The target is a bacterial GCN5-related N-acetyltransferase.

Target sequence: MAGHTVRLVAIQRIAGRDLWVLPATFRDLWALARLQRACFERRQAYSFFAFLVLWMWPGVRVLVARVGDELVGSIVGDRRGRHARVLNLCVSPAWRRRGIGTVLLAALERELAADLYTLMVEDKNAPAFALYRRFGYVPVAEIRHYYGRNRHGVLMQKRRGEHASWHE

Starting nanobody, numbered sequentially along its chain: QLQLVESGGGLVQAGGSMRLSCAASGTGRIASMGWHRQAPGKQRELVARIVGSITDYDDSVKGRFTISRDNTKNTVYLQMNSLKVEDTAVYYCAALTLEDVLGWDFRDYWGQGTQVTVSS

Predicted complex (target, then binder):
């Protein structure tokens, strides 16, 4: 059985509109794949089938952000033991720089409820790096060529409850 | 697997400068190295960290402290300028190896600490 009451994970006022954060449903998967192609190069964009596997997998959380009927963002993470990963964060280009990424990150971290959160960001992606730094993530390793030739990954981490104290 | 040895601490007048060093020995490739500090009665806090070509600083020390690395010696330095009484703390070197991080072990290796005291 896959019938679920779609519960509200978070609601936030963004740009004069209500932003709803919800667990993804099967009906969201095609829209999620389309959003991915607006956010990422084809090699990095999750397909419909990638989302289907993630959506079904125990320990994985797929959250969507909606304004009305429009899907404006998504976040994917998993948990193994006391550690969690933020695997993917995507905000529609038309909705960027309005705090949606922060709302999605906060919602996912609460859903996963881990002691340590990690993520990977491209070394040249200064806007994403700045967002994660403001949210309390700090860099801990560089993985050369993670995203391709001369496209390096920066592994960042956040321990539970540290984001506010770091910025003080 | 790693051992970290700090040096360079001591007593300095406010407005002065001091340089801390941390040498790493042991096995594994260094993924990151950096400095934390702990003032009396306070939690240990990150001061600066170097990760590949990236340097990262706490806002309270930005512009005054500079972290650098000598790759030939697996040694990291913290140049502390314009020191304030509030900078008084035990300074700890911390490091992670790439092998541990890739194996999902994010426990820092720690030095034993070096006291930095800034007098007015």

All the structures and binding effects we discuss are computed, and none has been tested by experiment.

## Mutant 1: positions 49, 53 and 98

We begin with three swaps in the binder: R to S at position 49 and S to A at 53 in the CDR2 loop, and L to V at 98 in CDR3. The old residues only brush the target, R49 at P139 and V140, S53 at E142, and L98 at E142 and I143.

Together, the prediction says, they probably impair binding, so the starting design remains the current lead. The mutant has no reliable placement on the target, and we cannot tell which swap is responsible.

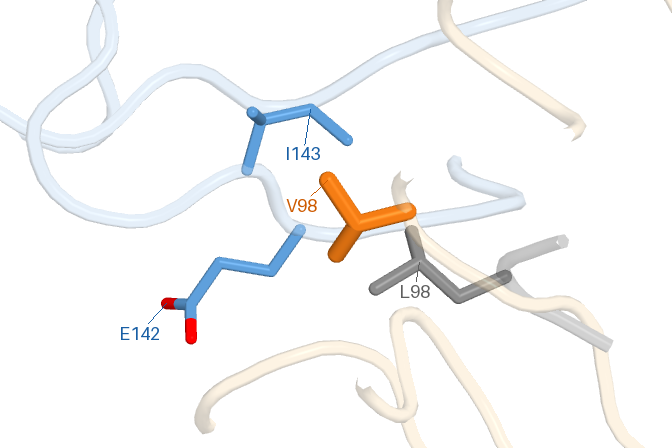
L to V at binder position 98 near target E142 and I143, with the old side chain gray, the new one orange and target residues blue. Only one of the repeated predictions is pictured each time, with dashes for its possible hydrogen bonds; the text follows the consensus of the predictions, so the two can differ.

## Mutant 2: position 56

Now take D to Y at position 56, in CDR2. The aspartate rests against target P139 and R133, forming a salt bridge with the arginine.

Here predicted binding improves greatly, and this mutant becomes the current lead. Tyrosine keeps both neighbors and adds target V138, while binder D59 picks up a salt bridge to R133. The ring likely covers this nonpolar patch better than a small, charged side chain can.

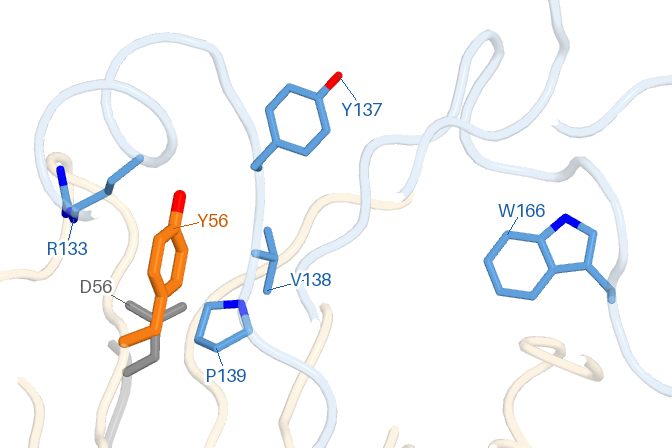
D to Y at binder position 56, with target R133, V138 and P139.

## Mutant 3: position 49

Next comes R to V at position 49, on its own. This arginine lightly touches target V138, P139 and V140.

The prediction is that the swap may make the binder far less potent than the current lead, so we keep arginine. No convincing complex emerges. Perhaps the position needs a long side chain to reach the target or support its loop, which would also fit the earlier serine mutant.

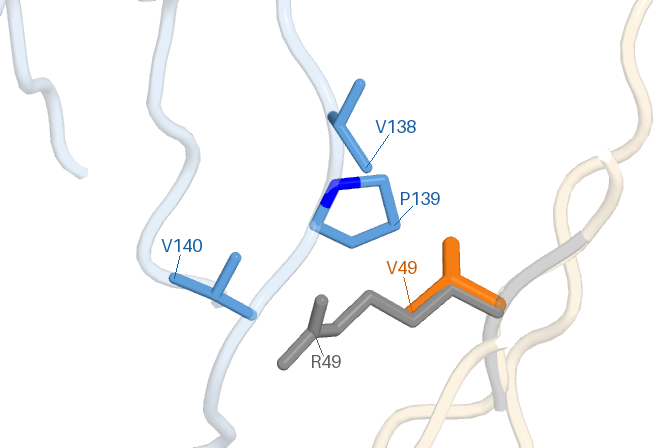
R to V at binder position 49, overlaid on the earlier pose beside target V138, P139 and V140.

## Mutant 4: position 101

In CDR3 we have V to I at position 101, where valine grazes target A141 and L155.

Predicted recognition of the target is about the same, and the swap is not carried forward. Isoleucine settles against L155, but one extra carbon at this marginal contact apparently adds little.

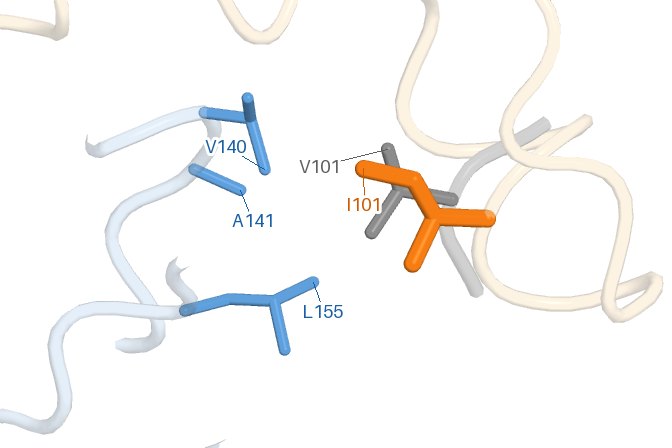
V to I at binder position 101, with target V140, A141 and L155.

## Mutant 5: positions 104, 106 and 109

Three CDR3 aromatics change: W to L at position 104, F to Y at 106 and Y to S at 109. W104 lies against target H83 and R85. F106 sits among target H83, L116, T118 and L155, with a backbone hydrogen bond to R159. Y109 has no lasting target contact.

The model suggests that affinity ends up lower, so the current lead stays. Y106 preserves the phenylalanine's contacts, while L104 and S109 make no steady ones. The lost tryptophan packing is the visible change, but the cost could equally come from either other swap.

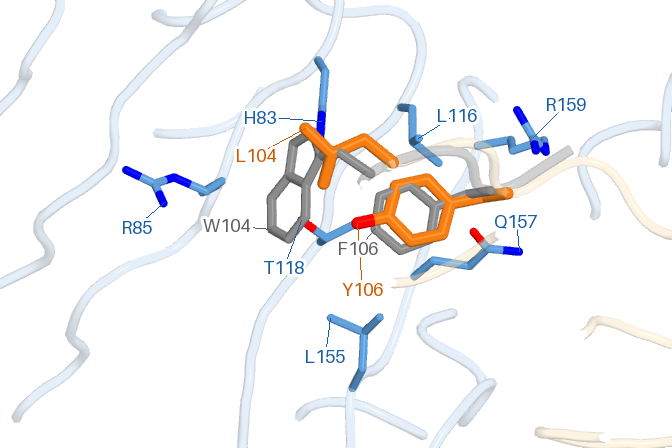
F to Y at binder position 106 and W to L at 104, with target H83, R85, L116 and L155.

## Mutant 6: positions 32, 56 and 107

Each loop gets a swap: S to K at position 32, Y to Q at 56 and R to H at 107. S32, in CDR1, touches target V140 and hydrogen-bonds to its backbone. Y56 covers target R133, V138 and P139, and R107 skims target R159.

This mutant is predicted to be a much weaker binder than the current lead, and we leave it behind. It finds no dependable pose. Lysine may be too long for the serine's place, and glutamine lacks the ring, but neither effect is isolated.

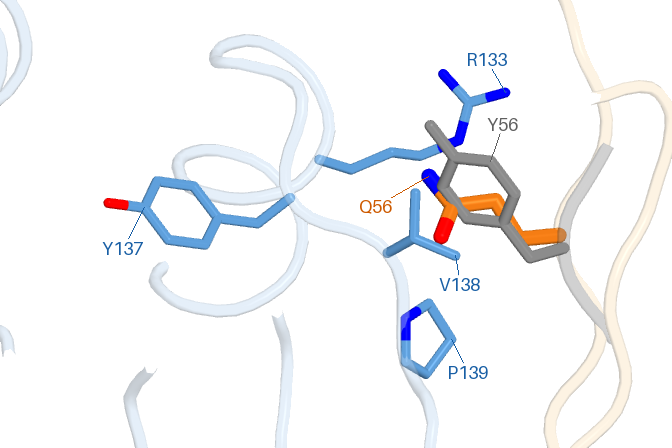
Y to Q at binder position 56, overlaid on the earlier pose beside target R133, V138 and P139.

## Mutant 7: positions 104, 106 and 109

We return to the aromatics, with W to N at position 104, F to N at 106 and Y to T at 109. Recall that W104 meets target H83 and R85, F106 covers the patch around target L116 and L155, and Y109 has no steady partner.

By the model's estimate, these swaps probably impair binding severely, and they are dropped. There is no trustworthy complex to inspect. The fall is larger than when position 106 keeps a ring, hinting that the ring matters, although the other two substitutions differ too.

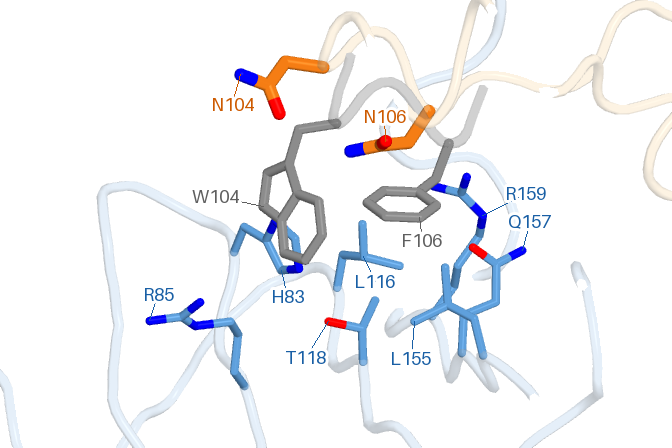
F to N at binder position 106 and W to N at 104, overlaid on the earlier pose near target H83, R85, L116 and L155.

## Mutant 8: positions 31, 51 and 54

Consider A to L at position 31, V to A at 51 and I to S at 54. A31, in CDR1, touches target A141. In CDR2, V51 lies along the target strand from P139 to E142, and I54 meets target V154.

The computed consequence is that binding worsens sharply, so the current lead stands. The binder's placement becomes uncertain. Trimming two nonpolar side chains may remove useful packing, and leucine may crowd the alanine's space.

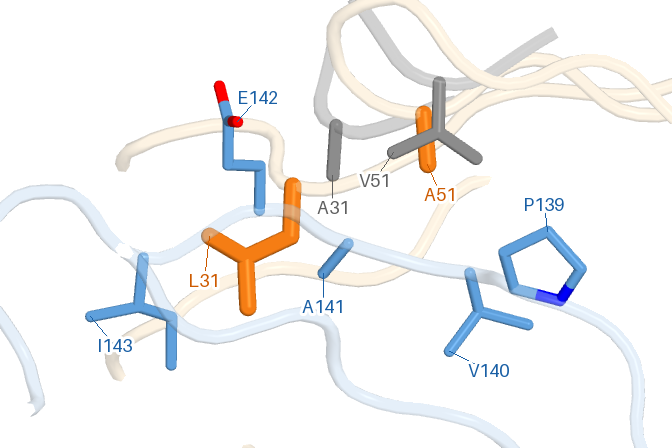
V to A at binder position 51 and A to L at 31, along target P139 to I143.

## Mutant 9: position 105

Here is D to Y at position 105, a CDR3 residue with no persistent target contact.

In the model, this swap may leave the binder far less potent, so aspartate stays. Tyrosine makes no steady contact either, though binder V101 now rests on target L155. The contacts do not explain this result.

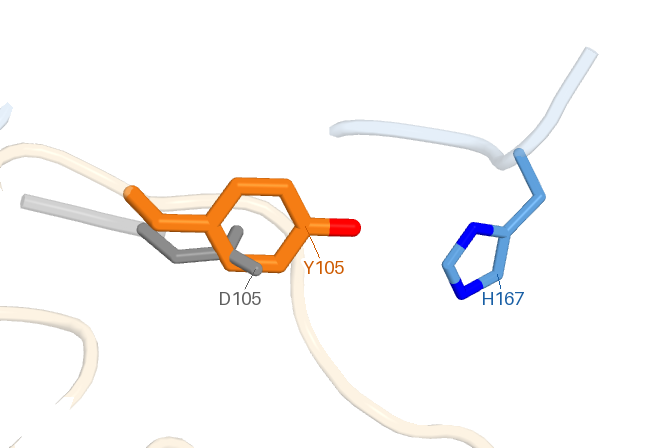
D to Y at binder position 105, with target H167.

## Mutant 10: position 109

Now we look at Y to Q at position 109 alone. This tyrosine, at the end of CDR3, does not consistently touch the target.

Predicted recognition is much poorer, and we keep tyrosine. No clear binding pose appears. The ring may brace CDR3 within the nanobody, which fits both earlier mutants that replace it.

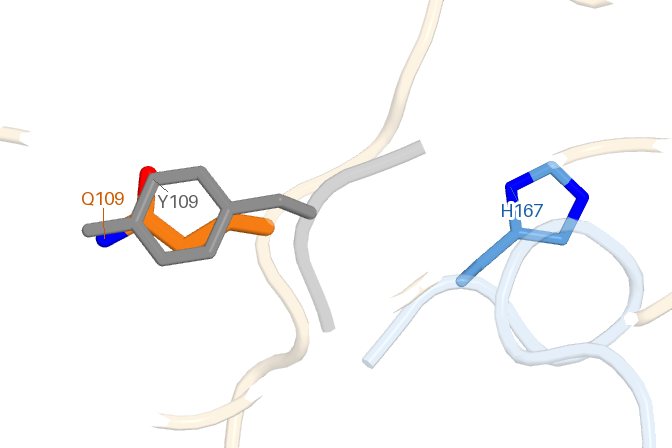
Y to Q at binder position 109, with target H167.

## Mutant 11: positions 52, 104 and 107

This mutant combines G to R at position 52, W to G at 104 and R to K at 107. G52, in CDR2, has no steady partner, W104 leans on target H83 and R85, and R107 just reaches target R159.

The model suggests higher affinity than before, and all three swaps enter the current lead. R52 forms a salt bridge with target E142, despite the like charge of target R144 nearby. K107 touches target E168, and binder I54 adds target P139. G104 makes no lasting contact, so the tryptophan is dispensable in this combination. The new charge pair plausibly helps, but we cannot credit any single swap.

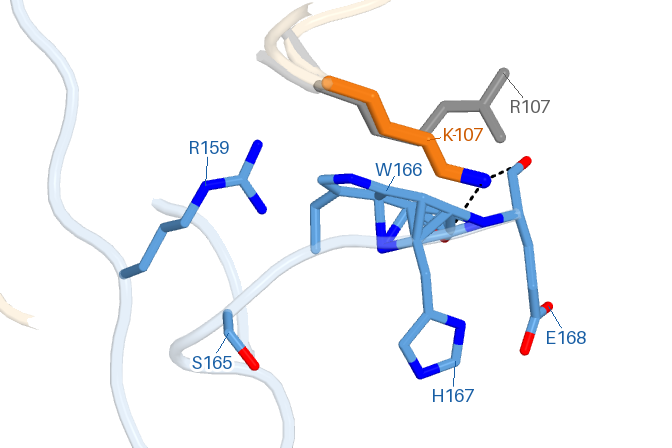
R to K at binder position 107, with target R159, W166 and E168.

## Mutant 12: positions 51, 54 and 108

Next are V to I at position 51, I to R at 54 and D to F at 108. V51 spans target P139 to E142, I54 touches target P139 and V154, and D108, in CDR3, has no stable contact.

We get a much weaker predicted binder than the current lead, so none is kept. I51 retains its neighbors, R54 forms a salt bridge with target E168, and F108 meets target Q157. The pose shifts, bringing binder Y56 against target W166 and E168, and binder Y57 into a backbone hydrogen bond with target H167. Meanwhile, binder A31, S32 and R49 lose their packing on target A141, V140 and V138. The new loop contacts seem a poor trade for that grip on the strand.

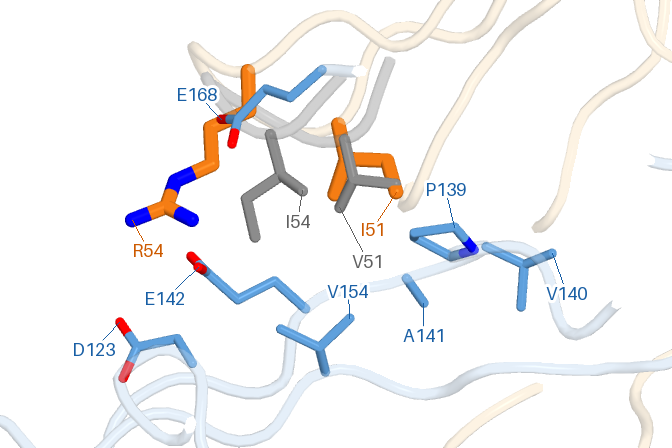
V to I at binder position 51 and I to R at 54, with target P139 to E142, V154 and E168.

## Mutant 13: position 108

Take D to V at position 108 by itself, again replacing an aspartate with no steady target partner.

This probably impairs binding, according to the model, and the current lead is unchanged. Valine reaches target W166 and binder R44 meets target H167, but binder L96 loses target V140. Once more, loop contacts may come at the strand's expense.

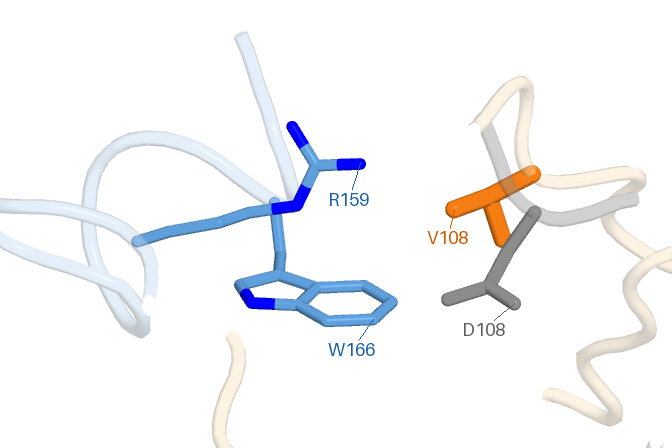
D to V at binder position 108, with target R159 and W166.

## Mutant 14: position 106

We turn to F to E at position 106. In the current lead, the ring sits on target L116, T118 and L155, and a backbone hydrogen bond links the residue to target R159.

Predicted binding worsens greatly, so phenylalanine stays. Glutamate only brushes the patch and the hydrogen bond is gone, although binder V101 gains target A141. A charged group that prefers water likely makes a poor cover for this largely nonpolar surface.

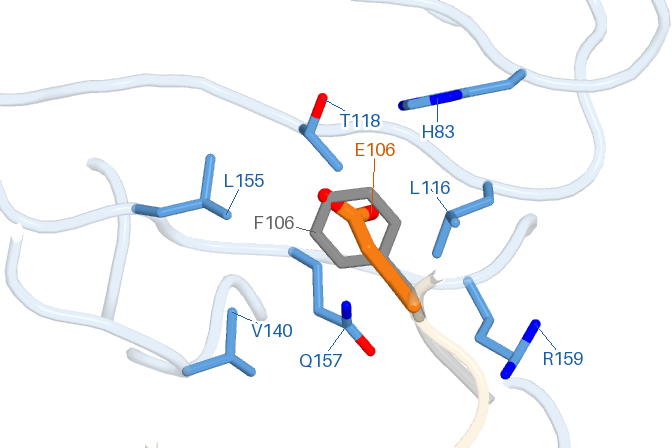
F to E at binder position 106, with target L116, T118, L155 and R159.

## Mutant 15: positions 54, 56 and 107

Here we have I to L at position 54, Y to F at 56 and K to L at 107. I54 contacts target P139 and V154, Y56 covers target V138 and P139, and K107 meets target E168.

The prediction is that these swaps may render the binder far less potent, and they are not kept. No reliable pose remains. Altered branching, a missing hydroxyl or the lost positive charge could each contribute.

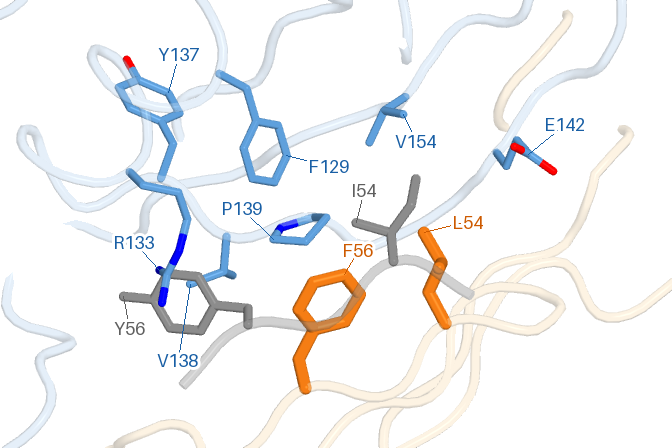
Y to F at binder position 56 and I to L at 54, with target R133, V138, P139 and V154.

The best design overall is therefore mutant 11, carrying D to Y at position 56, G to R at 52, W to G at 104 and R to K at 107. It is predicted to bind far better than the start, with moderate confidence in its modeled interface.

Final sequence: QLQLVESGGGLVQAGGSMRLSCAASGTGRIASMGWHRQAPGKQRELVARIVRSITYYDDSVKGRFTISRDNTKNTVYLQMNSLKVEDTAVYYCAALTLEDVLGGDFKDYWGQGTQVTVSS

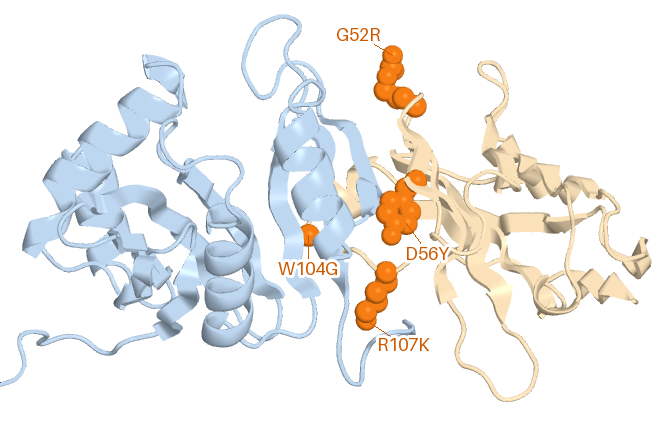
The final complex, with the target pale blue, the binder pale orange and side chains that differ from the start as orange spheres.

So what does this target want? The predictions favor close packing along its strand from V138 to E142. On the binder, that means small A31, hydrogen-bonding S32, long R49, nonpolar L46, V51, I54 and L96, and tyrosine at 56, the one gain traced to a single swap. They also favor phenylalanine at 106 over target L116, T118 and L155. Positive side chains at 52 and 107, facing target E142 and E168, are favored as a set with glycine at 104.

The predictions argue against shortening binder R49, putting an acid at 106, or trading the target's strand for contacts with its terminal loop. They also favor keeping binder D105, D108 and Y109: none steadily touches the target, yet each single replacement tried there lowers predicted binding.